The target is a helix-turn-helix domain protein from Tautonia: MNRDVDAYRRVDADCSMPGEAMGSTPIGRVTWRLADIAEALGVSRRALERERSAGRLPKPDLTIGRMPLWRPETIRGWIERGGRP

The starting binder is an antibody Fv: VH: EVQLQESGPSLVKPSQTLSLTCSVTGDSSSVPQLSWIRKFPGNKLEYMGYIIIELKDYYHPSLKSRISITRDTSKNQYYLQLNSVTTEDTATYYCASILKNVWGAGTTVTVSS VL: DIVLTQSPATLSVTPGDSVSLSCRASQSIDDDLHWYQQKSHESPRLLIKYSDELLSGIPSRFSGSGSGTDFTLSINSVETEDFGMYFCQQNYLFYYTFGGGTKLEIK

This is the structural model for those sequences.
Amino acid sequence: MNRDVDAYRRVDADCSMPGEAMGSTPIGRVTWRLADIAEALGVSRRALERERSAGRLPKPDLTIGRMPLWRPETIRGWIERGGRP
Amino acid sequence: EVQLQESGPSLVKPSQTLSLTCSVTGDSSSVPQLSWIRKFPGNKLEYMGYIIIELKDYYHPSLKSRISITRDTSKNQYYLQLNSVTTEDTATYYCASILKNVWGAGTTVTVSS
Amino acid sequence: DIVLTQSPATLSVTPGDSVSLSCRASQSIDDDLHWYQQKSHESPRLLIKYSDELLSGIPSRFSGSGSGTDFTLSINSVETEDFGMYFCQQNYLFYYTFGGGTKLEIK
């Protein structure tokens, strides 16, 4: 019944509200927003949004409201697959 | 602010392993990614690879099998190892935090018998 | 891999001339193209990021343009301190590469 609650509980609570402020360091977070991925990879956020729109970025591990979130290990897998979802 | 400095041998014999160190001073917490770049005698630059701290020190898989990039967090040092060098690996090697547009001064390595 | 082809390989000019340096990508990289200058015995210096964004402290005689596959660095009225190597660099996704460089030298 409350599977969404269980999925939410697997994500570190500290990532549910962190500011969406550009320029803040995301290092040490359990999950990453798109901007956090961009900083870690050294690419533009615009480039990642294009990959996501084209279906080449992995699906988010969790969505809180309208904020998609990825685990770092999901992004590591994406990189290891050469950018394939 | 953060400063980077390369160190290591200036001369390495063919077939040996080249080992270089990048020392980070200043605000090292602001280096989420560290890159190695080299400049060949013909003024060509090659992006050798980078390490992302948050991905368990993952270095990018486009790097050749001869390259290993690692770090020692207790010393704020990053390492480049290049195995089985040849004279074609003679270059000036830089470490850089490309996200911060910060570069080391570079260290020149000659591979010669 | 994304290959960046710079042309010309060498550009010989007199101070005061205006020049354009070309960088062509083997596939579209949108505007994820950056320009570096490297003088003898110095580390590379970023001039322009994202095709056309001039970094603070870089003289306004430098400008960049282009998107997709064709990019240009322009120097209006070259000064003596501008001679050296110029590299384009892309960071589209994971496989970062440099172009082969253009040497700007005094005629």

The site pairs target residues 39–51 with a largely hydrophobic patch around target Trp32, Trp78 and Ile79. HC and LC mark the binder's heavy and light chains, each numbered sequentially. Nothing here is measured: structures and binding effects are all computational predictions. Each candidate is compared with the template, the best design so far.

## Candidate 1

With HC Gln33→Arg, the binder is expected to bind less tightly. Gln33 hydrogen-bonds to the backbone of target Leu41, whereas the arginine variant has no reliable pose. A longer, charged side chain probably fits poorly so close to the target's main chain.

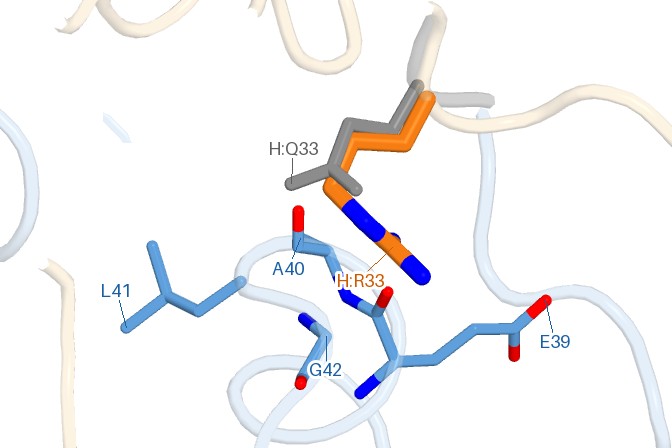
HC Gln33→Arg near target Ala40 and Leu41, with the old side chain gray, the new one orange and target residues blue. Here and below, any dashes link polar atoms that lie close in one sampled model; the text counts only contacts that most of the models share.

## Candidate 2

For HC Leu55→Tyr + LC Asp30→Glu + LC Phe94→Glu, the prediction is that binding worsens. In the template, HC Leu55 rests against target Trp32, Pro72 and Arg76, LC Asp30 pairs with target Arg50, and LC Phe94 covers target Leu41, Trp78, Ile79, Gly82 and Gly83. The variant cannot be placed with confidence. Putting a carboxylate on Phe94's hydrophobic patch looks costly, though that edit is not isolated.

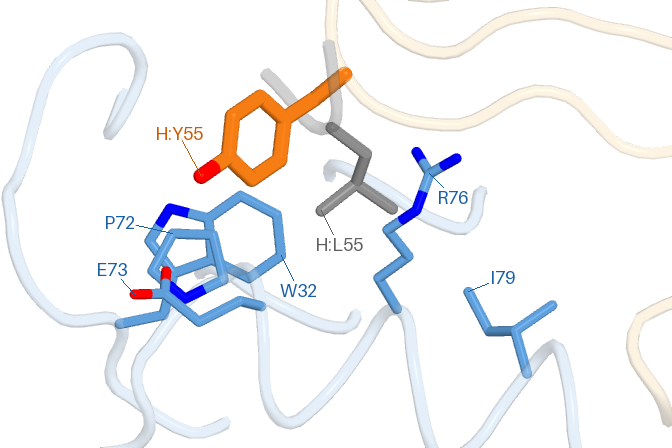
HC Leu55→Tyr near target Trp32, Pro72 and Arg76.

## Candidate 3

The thing to know about HC Val31→Ile + HC Ile53→Lys + LC Asn91→Ser is that it weakens the modelled interaction. Only LC Asn91 has a steady contact beforehand, a hydrogen bond to the target Gly42 backbone. Serine may be too short to reach, but without a trustworthy pose the edits cannot be separated.

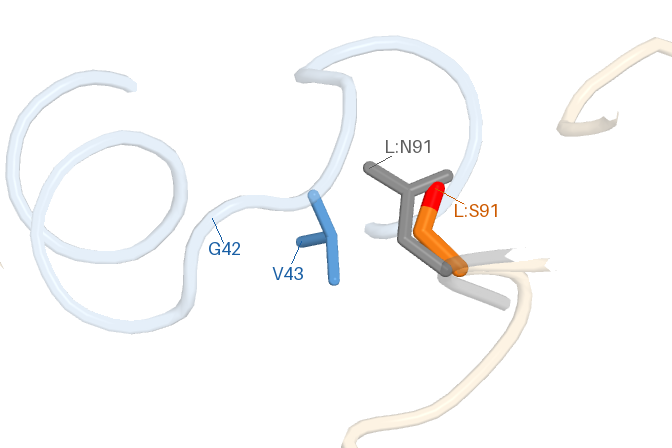
LC Asn91→Ser beside target Gly42 and Val43.

## Candidate 4

The HC Pro32→Arg + HC Asp57→Thr variant may well bind less tightly than the template, by prediction. Pro32 only grazes target Glu39, and Asp57 has no steady partner. The new pose is uncertain, and the contacts do not explain the loss.

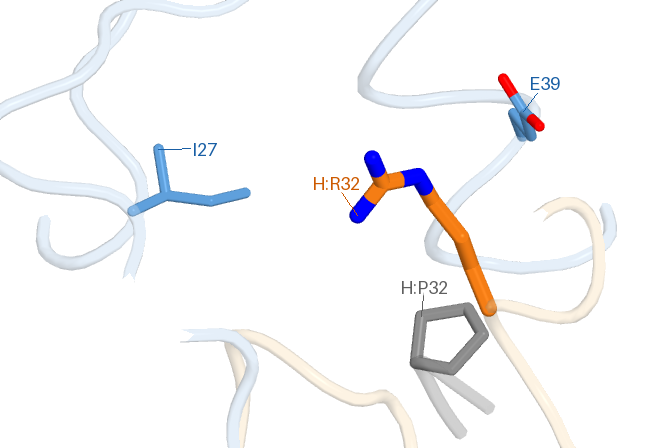
HC Pro32→Arg near target Ile27 and Glu39.

## Candidate 5

HC Pro32→Asn + LC Tyr50→His + LC Tyr92→Gly appears detrimental to predicted binding. LC Tyr50 lies against target Ser44, while LC Tyr92 brushes target Arg50 and Glu51. Shrinking one ring and deleting the other could cost contact surface, but no dependable pose emerges to check that or the role of HC Asn32.

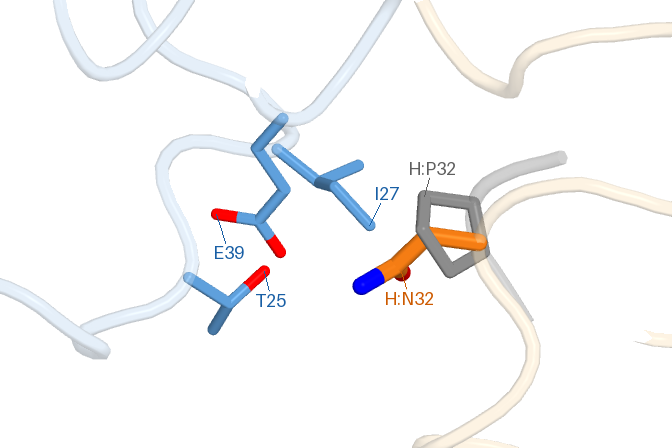
HC Pro32→Asn near target Thr25, Ile27 and Glu39.

## Candidate 6

LC Tyr96→Asp is expected to lower affinity. The tyrosine hydrogen-bonds to the target Leu41 backbone, and without it the binder finds no convincing pose. Aspartate is much shorter and cannot ordinarily donate a hydrogen bond, so it probably fails to replace the hydroxyl.

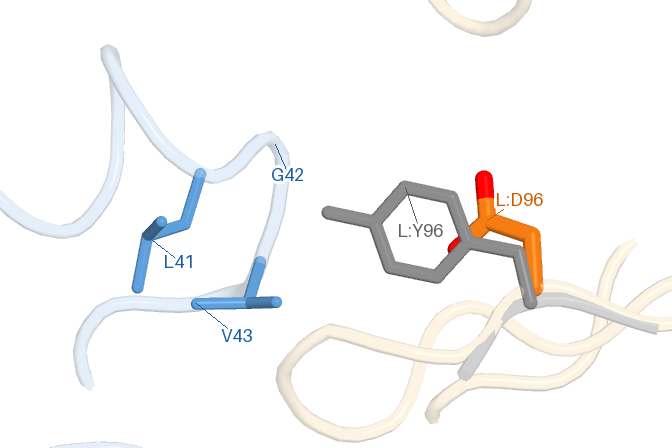
LC Tyr96→Asp beside target Leu41, Gly42 and Val43.

## Candidate 7

With HC Pro32→Arg + HC Leu99→Asn, the binder is expected to bind more tightly. Arg32 now packs against target Glu39, which proline hardly reached, and position 99 trades a light touch on target Gly42 for one on Glu39. LC Tyr96 gains a hydrogen bond to the target Gly42 backbone, while HC Gln33 loses its bond to target Leu41.

Arginine plausibly suits an acidic neighbour, but candidate 4 also carries it, so the partner edit seems to matter. Both edits enter the template.

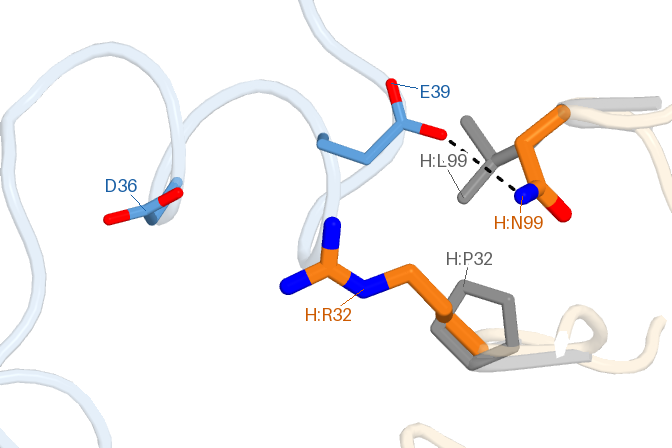
HC Pro32→Arg + HC Leu99→Asn near target Asp36 and Glu39.

## Candidate 8

For HC Leu55→Tyr + HC Tyr58→Trp, predicted binding worsens sharply. In the template, Leu55 contacts target Trp32, Pro72 and Arg76, and Tyr58 contacts target Arg76, Ile79 and Glu80. The variant has no well-defined pose. Enlarging both side chains may crowd this helix, although neither is tested alone.

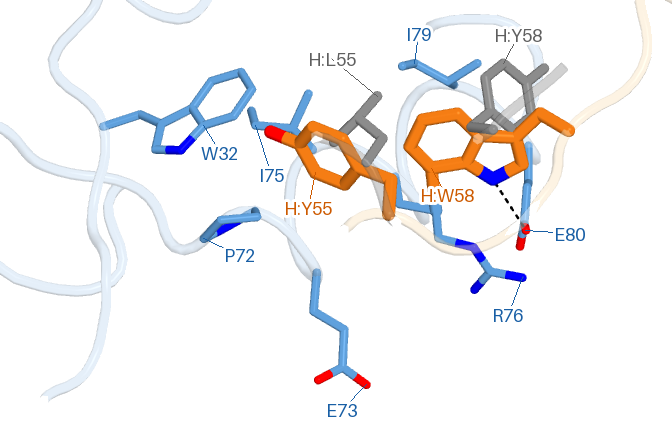
HC Leu55→Tyr + HC Tyr58→Trp near target Trp32, Arg76 and Ile79.

## Candidate 9

What HC Glu54→Gly + LC Asp32→Asn + LC Asn91→His does in the model is strengthen the interaction. HC position 54 gives up packing on target Trp32 for a backbone hydrogen bond to target Arg76, perhaps helped by glycine's flexibility. LC position 32 loses its bond to target Ser44 and only skims target Arg50. LC His91 replaces asparagine's bond to the target Gly42 backbone with one to Leu41, and packs against Gly42 and Val43.

The pose shifts, bringing HC Leu55, Lys56 and Asn99 onto target Ile75, Glu80 and Glu39, respectively. LC Asp30 and Asp31 lose their salt bridges to target Arg50 and Arg46. The gain belongs to the combination, which becomes the template.

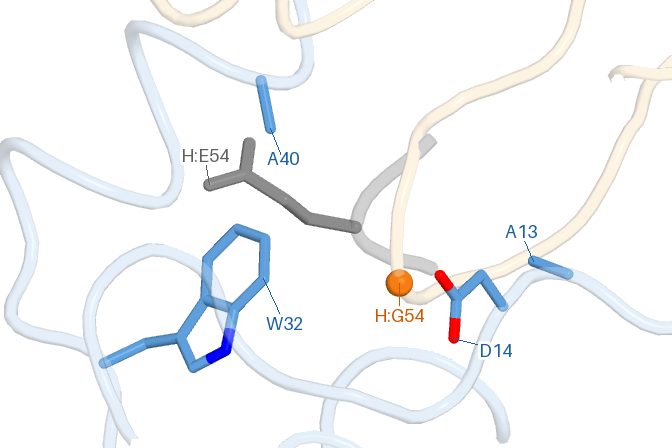
HC Glu54→Gly near target Trp32 and Ala40.

## Candidate 10

Taken alone, LC Asn32→Asp may well leave the binder far weaker than the template, the model suggests. Asn32 has only a glancing contact with target Arg50, and restoring aspartate leaves no credible pose. Because aspartate pairs with Arg50 in the starting design, the charge may be unwelcome only in the shifted arrangement. The contacts do not show why.

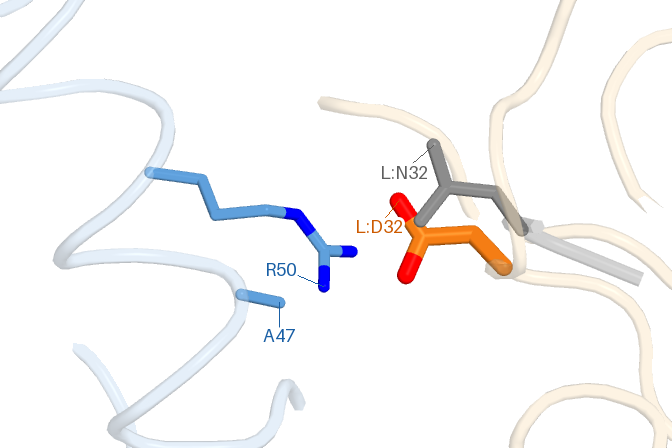
LC Asn32→Asp near target Ala47 and Arg50.

## Candidate 11

HC Asp57→Thr appears detrimental to computed binding. Neither side chain touches the target steadily. The pose moves, adding HC Leu55 packing on target Ile79 and an LC His91 bond to the target Gly42 backbone, but these gains do not account for the result.

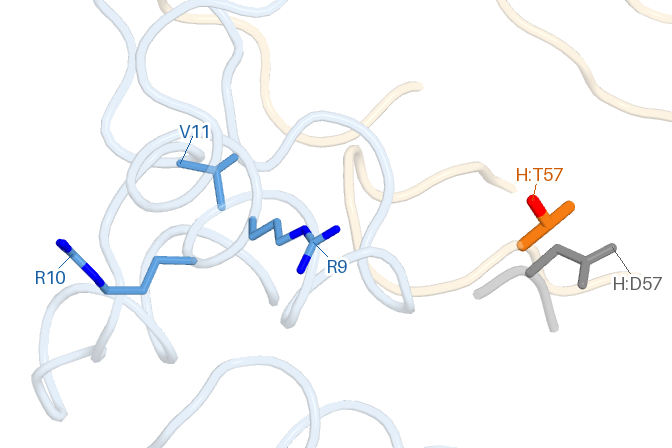
HC Asp57→Thr near target Arg9, Arg10 and Val11.

## Candidate 12

HC Gln33→Asn is expected to raise affinity. By now glutamine only brushes target Ala40 and Leu41, whereas asparagine hydrogen-bonds to the backbone of each. The shorter amide seems to fit the space, consistent with arginine faring poorly here. As the pose adjusts, LC Asp31 regains target Arg46, while HC Gly54 and Lys56 let go of target Arg76 and Glu80. Asn33 joins the template.

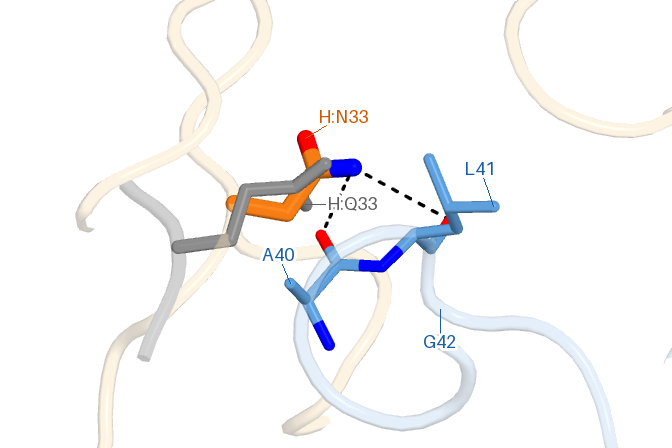
HC Gln33→Asn beside target Ala40, Leu41 and Gly42.

## Candidate 13

With HC Asp57→Thr + LC Asp52→Ser, the binder is expected to bind more tightly. HC Asp57 grazes target Val11 and Asp12, but neither new residue has a steady contact, so the effect looks indirect. In the shifted pose, HC Gly54 bonds to target Arg76 again, and HC Leu55 and Lys56 meet target Ile79. Lost are HC Asn33's bond to target Leu41, LC Asp31's bridge to target Arg46 and LC His91's packing on target Val43.

Thr57 alone hurts in candidate 11, so Ser52 or the newer template may make the difference. Both edits are kept.

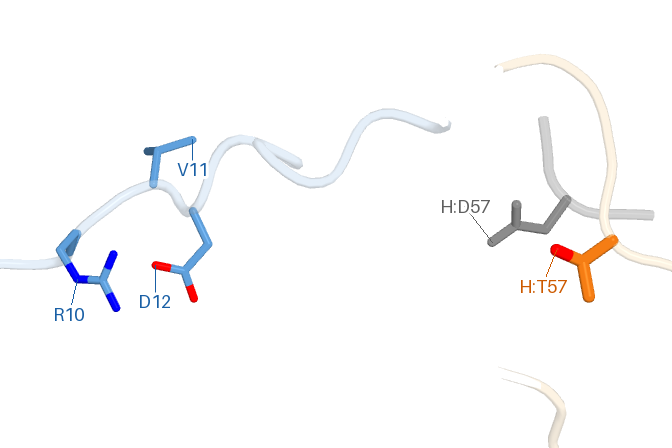
HC Asp57→Thr near target Arg10, Val11 and Asp12.

## Candidate 14

For HC Ile53→Lys + LC Phe94→Leu, predicted binding worsens greatly. HC position 53 just grazes target Trp32 either way. LC Leu94 keeps target Trp78, Ile79 and Gly82 but misses Leu41 and Gly83, suggesting it underfills the patch. HC Arg32 and Lys56 lose packing on target Ala40 and Ile79, and LC Asp30 approaches the like-charged target Glu51. New salt bridges, from HC Lys56 to target Glu80 and LC Asp31 to target Arg46, apparently cannot compensate.

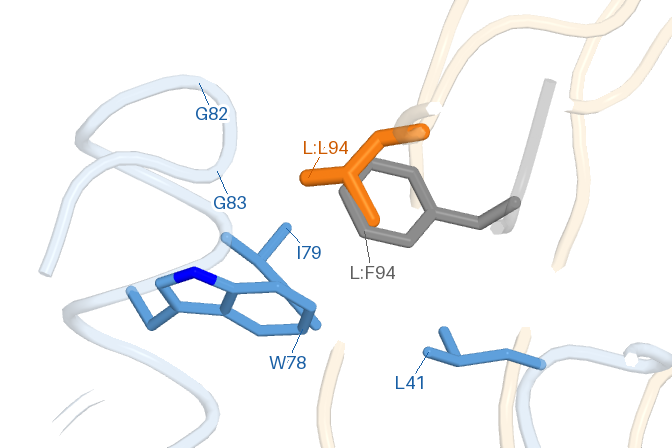
LC Phe94→Leu against target Leu41, Trp78 and Ile79.

## Candidate 15

The predicted effect of HC Ile53→Lys + LC Glu53→Thr is to weaken the interaction. HC position 53 again makes only faint contact with target Trp32, and LC position 53 has no steady partner before or after. The pose shifts and HC Leu55 picks up target Arg76, which does not explain the loss. HC Lys53 is suspect, since every candidate carrying it falls behind, but it never appears alone.

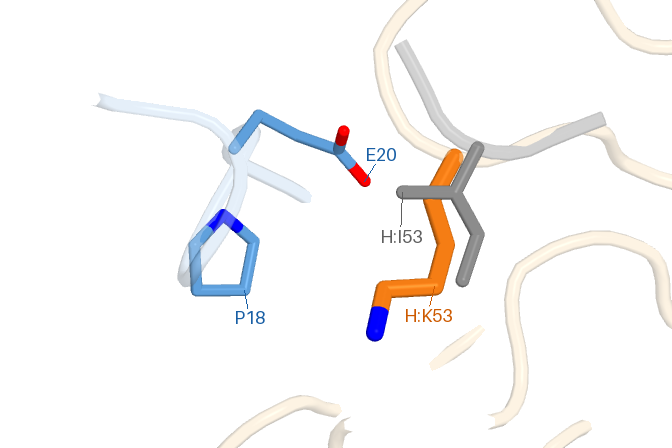
HC Ile53→Lys near target Pro18 and Glu20.

## The resulting design

Candidate 13 is the best overall, predicted to bind far better than the start, with moderate confidence in its interface: VH: EVQLQESGPSLVKPSQTLSLTCSVTGDSSSVRNLSWIRKFPGNKLEYMGYIIIGLKTYYHPSLKSRISITRDTSKNQYYLQLNSVTTEDTATYYCASINKNVWGAGTTVTVSS VL: DIVLTQSPATLSVTPGDSVSLSCRASQSIDDNLHWYQQKSHESPRLLIKYSSELLSGIPSRFSGSGSGTDFTLSINSVETEDFGMYFCQQHYLFYYTFGGGTKLEIK

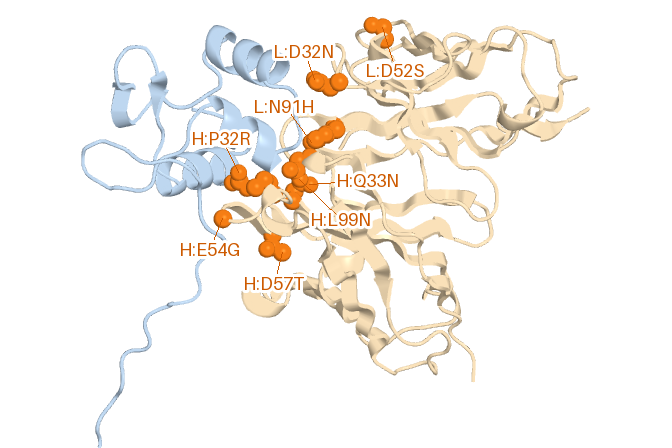
The whole final complex, with the target pale blue, the binder pale orange and side chains changed from the start as orange spheres.

The predictions favor hydrogen bonds to the target's exposed backbone at Ala40 and Leu41, supplied by a short amide at HC 33, histidine at LC 91 and tyrosine at LC 96. Beside them, HC Arg32 and Asn99 engage target Glu39. The target's hydrophobic surface appears to want a full aromatic ring at LC 94, over Leu41, Trp78 and Ile79, and leucine at HC 55, against Trp32, Ile75 and Ile79. HC Gly54 bonds to target Arg76, while LC Tyr50, Asp31 and Tyr92 hold target Ser44, Arg50 and Glu51.

The predictions argue against arginine at HC 33, aspartate at LC 96 and, in the later pose, aspartate at LC 32. On evidence from combined edits only, they also disfavor a smaller or charged residue at LC 94, bulkier ones at HC 55 and 58, and lysine at HC 53.